Mutations in a minibinder against large ribosomal subunit protein bL21c

The target was large ribosomal subunit protein bL21c.

Target sequence: MLYAIIEASGKQLWIEPGFFYDLNRIEANPGDSIFFERVLLVKNNEEILVGNPCLSRVKVEATVLRHLRAKKVLVYKMKPKKGTRLKQGHRQDLTRIMINSIHINNKVVTK

Starting binder sequence: HLSDLEALDIAIEFYRDFEAAPSLRLLRRVLRIAERLVRRVSPPDQEAVREMMAAVEREAARPEPDWDRVGEGLNGLLGRLERALLAREAAEAQ

Here is the predicted structure of the unmutated complex.
């Protein structure tokens, strides 16, 4: 099992190669490769590497897929009362990324 | 009449609903759209996505499916499809 925990926009995120995630807006173009360098933890099968707070020799490569706007999640999660859909006109700008690989010491770690 | 990316967006919405409350109905809806879209991508991506779809179907067919594993499979195949469709659009824009 190969995964990492990264810190992005003040949140910790569990990520795995081959999966997509919607993050707060990242200033990059669709198709760009980007790296997340604030990696808090990597698990590679039975080995766990834990940062203090970050693992300086670990980075996570991702591809930017698209920019999008979030749905009004607060209304959905609060199970709004009839006729009281909270006016949440703010929709968070998001960037969808796909995790390509985890790099340790500039070498790709494979599942 | 939907574009490929619009259809993908609908499939991802069904996948999000599946994450919240797994069901075979939602799984079938995602896979139906994925089957349409897989025909729209290059042969290497098509082969990879079809393998991922088959793996998801095999897990769902077990007596006690691991629905978290099914959800992970759906995420993987949808992400792969999005990347492939965007790459196709970039190539066609030349």
């Amino acid at each position: 099992m190969l995964y990492a925990i990264i810190e992005a926009s003040g949140k910790q995120l569990w990520i795995e190669p081959g999966f997509f995630y919607d993050l707060n807006r990242i200033e990059a173009n669709p198709g760009d490769s980007i790296f997340f360098e604030r990696v808090l933890l990597v698990k590679n099968n039975e080995e766990i590497l834990v940062g203090n707070p970050c693992l300086s020799r670990v980075k996570v490569e991702a591809t930017v897929l698209r920019h999008l706007r979030a749905k009004k999640v607060l209304v959905y999660k609060m199970k709004p009362k009839k006729g009281t859909r909270l006016k949440q006109g703010h929709r968070q700008d998001l960037t969808r990324i796909m995790i390509n690989s985890i790099h340790i010491n500039n070498k790709v770690v494979t599942k | 009449h939907l574009s490929d990316l619009e259809a993908l967006d609908i499939a991802i919405e069904f996948y999000r609903d599946f994450e919240a409350a797994p069901s075979l109905r939602l799984l079938r809806r995602v896979l139906r759209i994925a089957e349409r879209l897989v025909r729209r991508v290059s042969p290497p991506d098509q082969e990879a996505v079809r393998e991922m779809m088959a793996a998801v179907e095999r897990e769902a067919a077990r007596p006690e499916p691991d629905w978290d594993r099914v959800g992970e499979g759906l995420n993987g195949l949808l992400g792969r499809l999005e990347r492939a469709l965007l790459a196709r659009e970039a190539a066609e824009a030349q």

All structures and binding effects described here were predicted by computation, not measured in a laboratory.

The bottom line on E72Q/E82L, both in helix 4 of the binder, was poorer predicted binding than the starting design. Binder Glu72 had rested against target Phe19, near the like-charged target Glu16. Binder Glu82 had lain against target Leu65 and Arg66 and formed salt bridges with Arg66 and Arg96. Leucine cannot supply that charge, which may explain the loss, but the mutant could not be placed confidently on the target and the mutations were not tested separately. The starting design remained the parent sequence.

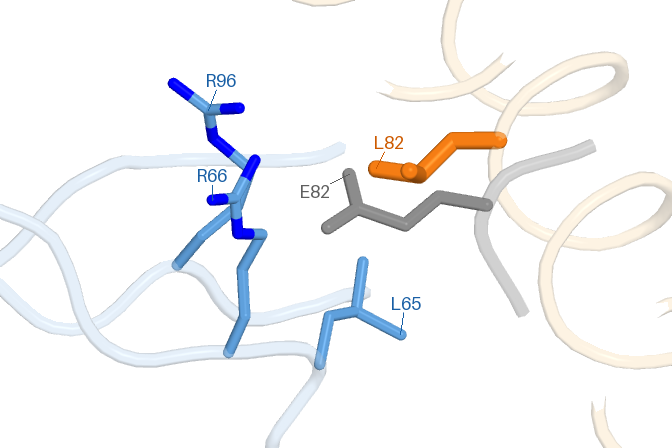
Binder mutation E82L, with the old side chain in gray, the new one in orange, and target Leu65, Arg66 and Arg96 in blue. The close-ups each come from a single predicted structure, whose polar contacts are dashed; only those that persist from model to model count as bonds in the text.

The helix 4 pair E82F/L86A in the binder greatly weakened predicted binding and was dropped. Besides removing the Glu82 salt bridges, it shortened binder Leu86, which had also leaned on target Leu65 and Arg66. No reliable complex emerged. Losing charge and nonpolar surface over the same patch was a plausible cause, though the share of each mutation was unknown.

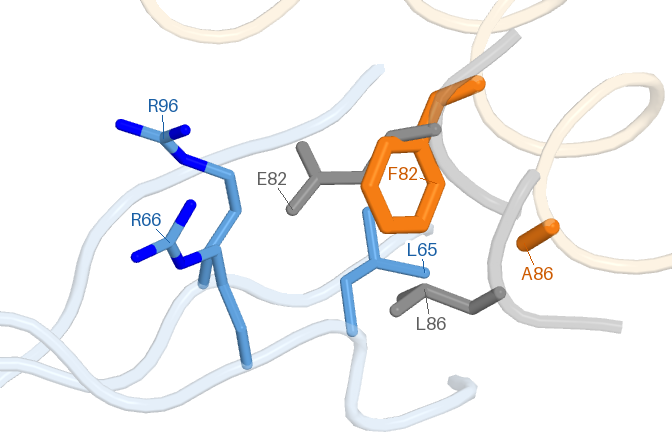
Binder mutations E82F/L86A beside target Leu65, Arg66 and Arg96.

Predicted affinity following N75Q, with the parent sequence as reference, fell sharply. Binder Asn75, in helix 4, had nestled against target Phe19 and Phe20 and hydrogen-bonded to the Phe20 backbone. Glutamine carries the same amide one methylene farther out, so it may have fitted this stretch of strand poorly. There was no trustworthy model of the mutant complex to confirm this, and Asn75 stayed.

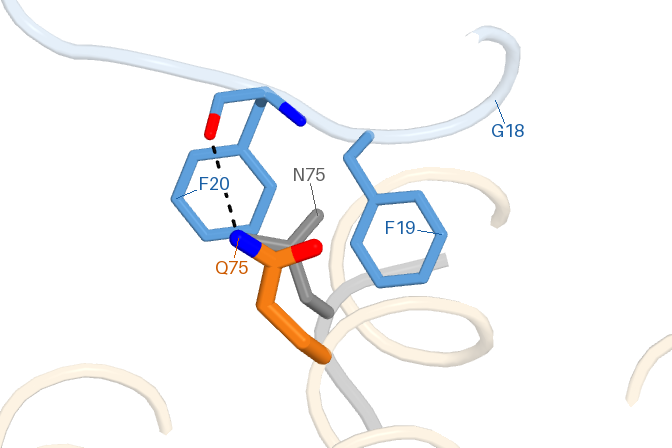
Binder mutation N75Q beside target Gly18, Phe19 and Phe20.

The E13K mutant was predicted to bind about as well as the parent sequence. Binder Glu13, in helix 1, had formed a salt bridge with target Lys71, whereas the lysine found no lasting partner on the target. The bridge apparently contributed little, as is common for charge pairs exposed to water. The mutation was not carried forward.

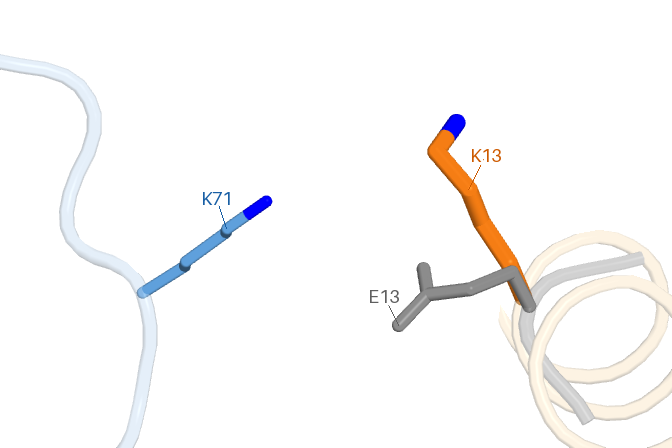
Binder mutation E13K beside target Lys71.

For I12L/E72N, the bottom line was essentially unchanged predicted binding, and the parent sequence stood. Binder Ile12, in helix 1, had touched target Phe20 and Arg96, and leucine kept only the Phe20 contact. Binder Asn72 still rested on target Phe19 and no longer put a negative charge near target Glu16. Either relieving that repulsion was worth little, or the two mutations offset each other.

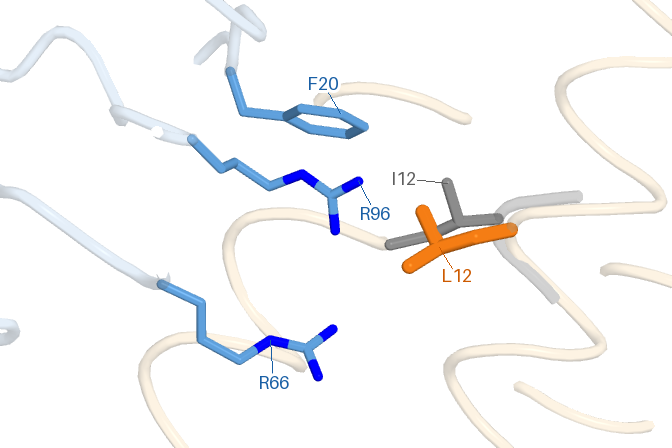
Binder mutation I12L beside target Phe20, Arg66 and Arg96.

The helix 1 mutation I12V in the binder left predicted binding about where it was and was not adopted. Valine is one carbon smaller than isoleucine, yet it still reached target Phe20 and Arg96. The exact shape of the isoleucine therefore seemed not to be critical.

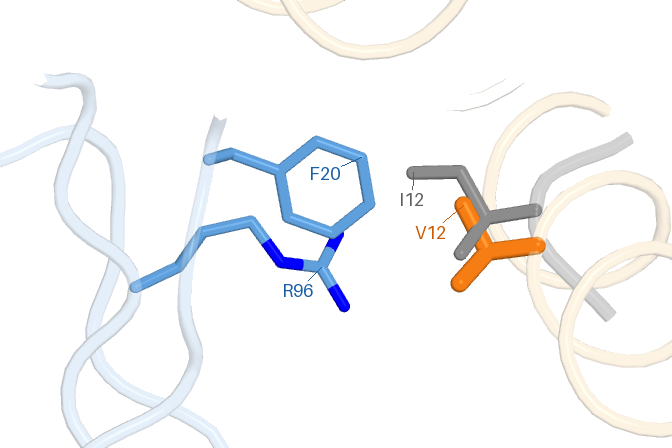
Binder mutation I12V beside target Phe20 and Arg96.

Following E72A/E82M, computed affinity decreased relative to the parent sequence, which was retained. Binder Ala72 only grazed target Phe19, while Met82 lay against target Phe20 and Leu65 without the salt bridges of glutamate. Binder Asp9 picked up a bridge to target Arg96, but binder Arg83 came away from target Leu65 and Met98, and binder Leu86 from target Arg66. Helix 4 appeared to sit less snugly, although neither mutation could be blamed alone.

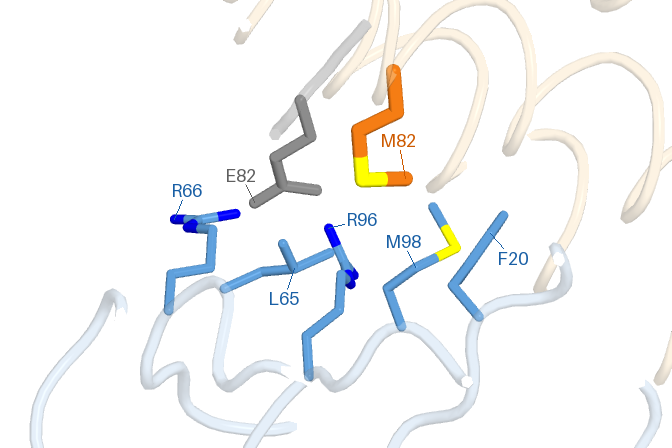
Binder mutation E82M among target Phe20, Leu65, Arg66, Arg96 and Met98.

The E82I mutant was predicted to bind far worse than the parent sequence and was discarded. It yielded no dependable bound structure, but it did isolate position 82. Isoleucine cannot pair with target Arg66 and Arg96 as glutamate had. Together with the leucine, phenylalanine and methionine mutants, this suggested that nonpolar contact could not replace an acid beside these arginines.

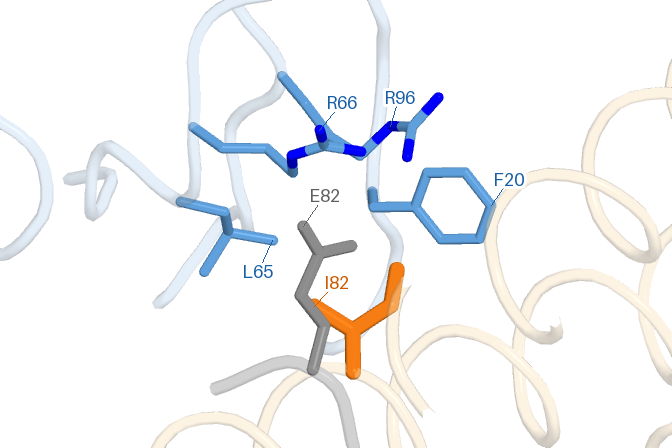
Binder mutation E82I beside target Phe20, Leu65, Arg66 and Arg96.

The verdict on R16Q was poorer predicted binding. Binder Arg16, in helix 1, had formed a salt bridge with target Asp22 while sitting near the like-charged target Arg96. Glutamine made only glancing contact with either. The reach and charge of arginine seemed to be worth more than the repulsion cost, and it was kept.

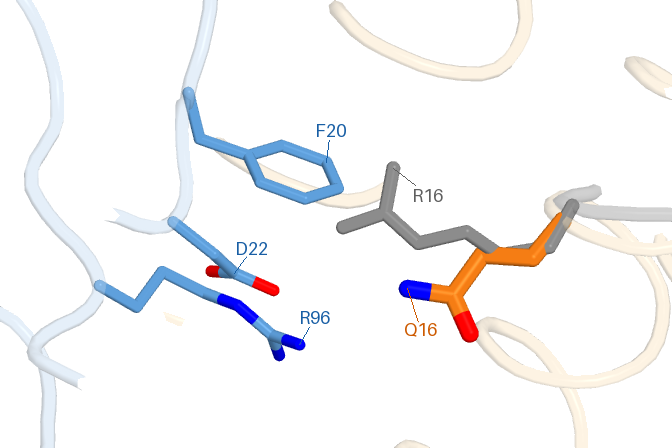
Binder mutation R16Q beside target Phe20, Asp22 and Arg96.

The helix 1 mutation Y15N in the binder severely weakened predicted binding and was rejected. Binder Tyr15 had lain against target Phe20, and with asparagine the binder had no well-defined position on the target. A short polar amide probably could not cover the phenyl ring as a broad aromatic side chain had.

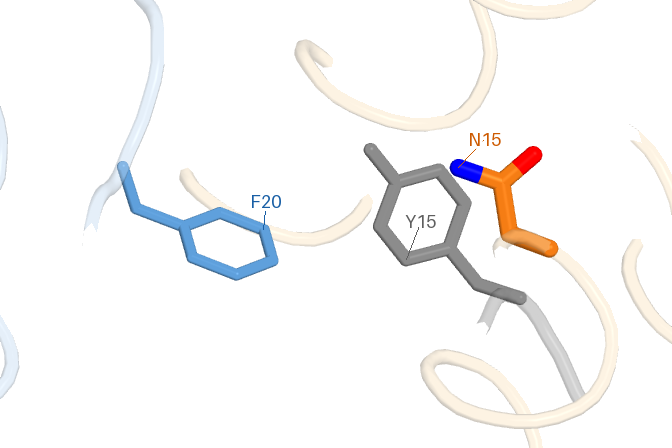
Binder mutation Y15N beside target Phe20.

Modelled affinity after D9W/E82Q dropped far below that of the parent sequence, and neither mutation was kept. Binder Asp9, in helix 1, had paired with target Arg66, so this mutant removed the acids that both helices presented to that arginine. It also added a bulky indole. The lost charge was a likely cause, but the bound arrangement was uncertain and the effect of D9W alone remained unknown.

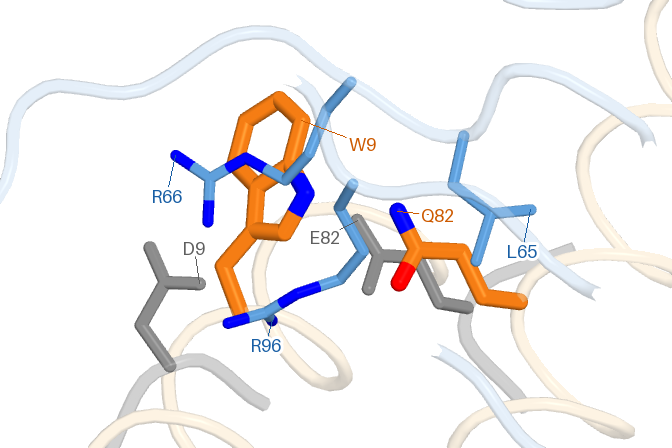
Binder mutations D9W/E82Q beside target Leu65, Arg66 and Arg96.

The E72R mutant was predicted to bind the target better. Arginine preserved the contact with target Phe19 and replaced the repulsion from target Glu16 with a salt bridge. Its long aliphatic stem and positive tip suit a site where an aromatic ring adjoins an acid. Since neutral asparagine had brought no gain, albeit alongside I12L, the new attraction probably mattered more than simply removing the negative charge. This mutant became the parent sequence.

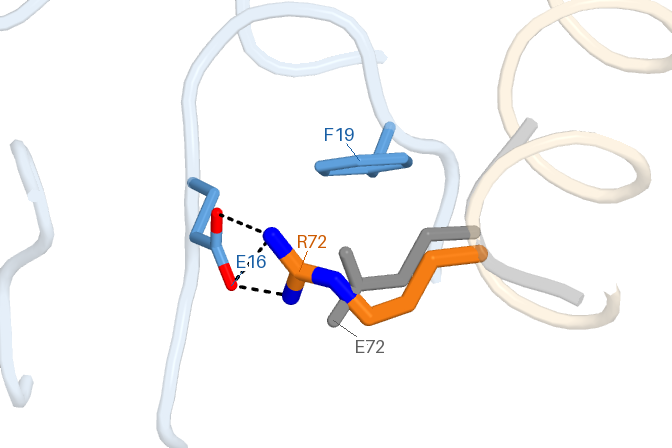
Binder mutation E72R beside target Glu16 and Phe19.

The bottom line on I12A/R83Q was much poorer predicted binding than the new parent sequence. Binder Ala12 scarcely reached target Phe20 and Arg96. In helix 4, binder Arg83 had stretched across target Leu65 and Met98 and hydrogen-bonded to Asn100, whereas glutamine held only Met98. A new salt bridge from binder Asp9 to target Arg96 and contact between binder Leu78 and target Phe20 evidently did not compensate. Either shortened side chain could have been responsible, and both were set aside.

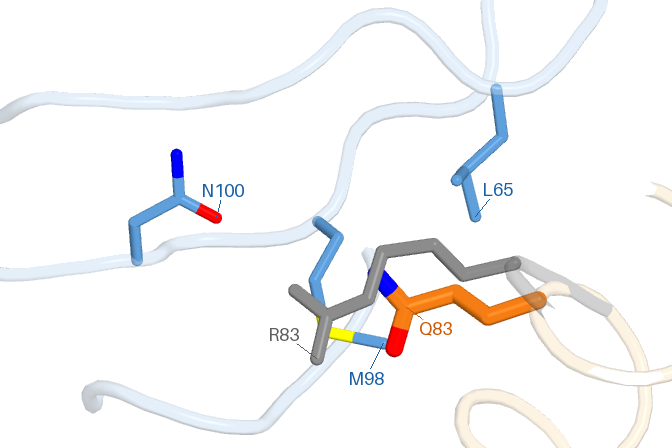
Binder mutation R83Q beside target Leu65, Met98 and Asn100.

The helix 1 mutation I12E in the binder strengthened predicted binding. Glutamate gave up the contact with target Phe20, lay against target Arg66 and formed a salt bridge with target Arg96, which binder Glu82 no longer bridged. Helix 4 contacts shifted too: binder Arg83 traded target Leu65 for Thr63, and binder Leu86 traded target Arg66 for the Pro30 and Gly31 region. An acid seemed to suit this basic patch better than the aliphatic residues tried, although the rearrangement may also have contributed. I12E joined E72R in the parent sequence.

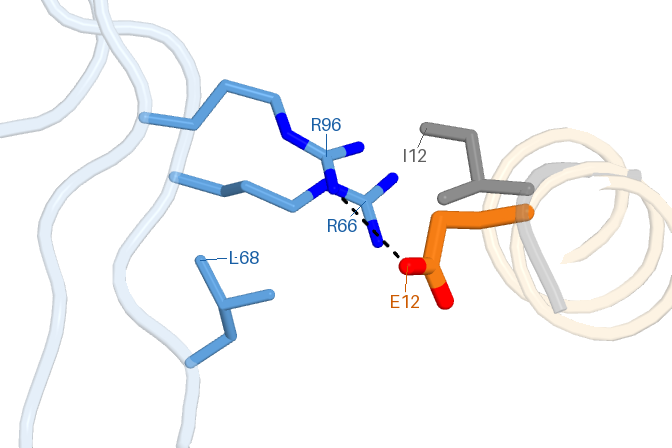
Binder mutation I12E beside target Arg66, Leu68 and Arg96, with the old binder superimposed on the new pose.

Predicted affinity following R72V decreased steeply from that of the parent sequence, so Arg72 stayed. Valine could not keep the salt bridge to target Glu16, and no convincing complex was obtained. Short and branched at its beta carbon, it may also have reached target Phe19 poorly or unsettled helix 4, so charge need not have been the whole explanation.

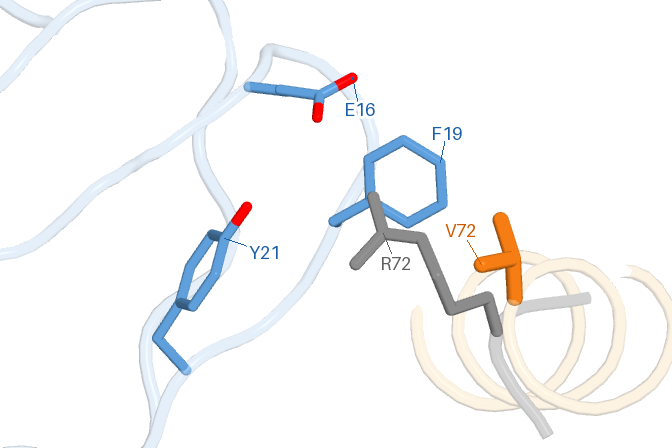
Binder mutation R72V beside target Glu16, Phe19 and Tyr21.

The N75Y mutant was computed to bind worse than the parent sequence and was not kept. Like asparagine, tyrosine contacted target Phe19 and Phe20 and hydrogen-bonded to the Phe20 backbone. Binder Glu82 regained its bridge to target Arg96 and binder Arg83 returned to target Leu65, but binder Tyr15 lost its hold on target Phe20. The larger residue may have disturbed the fit around that ring, consistent with the earlier loss on lengthening Asn75 to glutamine.

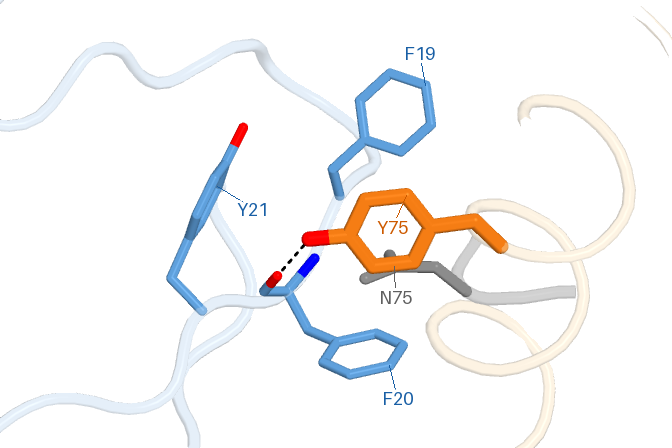
Binder mutation N75Y beside target Phe19, Phe20 and Tyr21.

The verdict on L5S/F14H was improved predicted binding, and both mutations entered the parent sequence. Each put a more polar residue in place of a hydrophobic one in helix 1 of the binder. Neither position made persistent contact with the target before or after, so the contacts did not explain the gain. An indirect effect on the binder's fold was possible, and neither mutation could be credited alone.

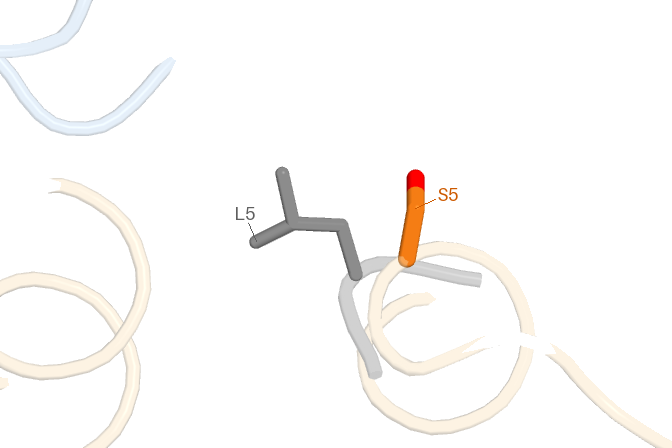
Binder mutation L5S, with no target residue near enough to be drawn.

The best design overall carried L5S/I12E/F14H/E72R. It was predicted to bind far better than the starting design, and its interface was modelled with confidence.

Final binder sequence: HLSDSEALDIAEEHYRDFEAAPSLRLLRRVLRIAERLVRRVSPPDQEAVREMMAAVEREAARPEPDWDRVGRGLNGLLGRLERALLAREAAEAQ

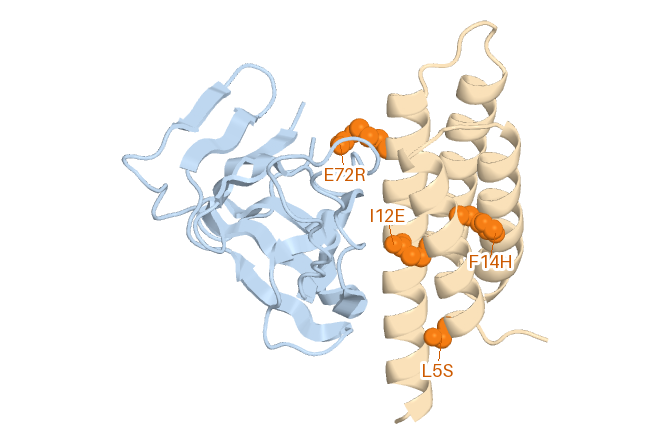
The whole final complex, with the target in pale blue, the binder in pale orange, and side chains that differ from the start as orange spheres.

Taken together, the predictions favored a binder whose helices 1 and 4 covered target Phe19 and Phe20 and matched the charges around them. The aromatic patch was best served by tyrosine at binder position 15 and by a compact asparagine at 75, hydrogen-bonded to the target backbone. Arginine at 72 paired with target Glu16 while resting on Phe19. The basic patch called for acids, with binder Asp9 and Glu82 bridging to target Arg66 and binder Glu12 to target Arg96 in the final model.

Farther along helix 4, the final model had the long binder Arg83 lying on target Thr63 and Met98 and hydrogen-bonding to Asn100, and the nonpolar binder Leu86 covering target Pro30, Gly31 and Leu65. Both seemed worth keeping, though they, like Asp9, were changed only in double mutants. Arginine was preferred to glutamine at binder position 16, even though it ended up against target Lys71, still near Arg96 and without its original bridge to Asp22. Binder position 13 tolerated a charge reversal, and serine at 5 with histidine at 14 was favored as a pair.

The predictions argued against nonpolar residues at binder position 82, side chains larger than asparagine at 75, a small polar residue at 15 and valine at 72. At the interface, the predicted gains came from giving a charged target residue an oppositely charged partner, and no mutant that traded a salt bridge for a hydrophobic side chain came out ahead.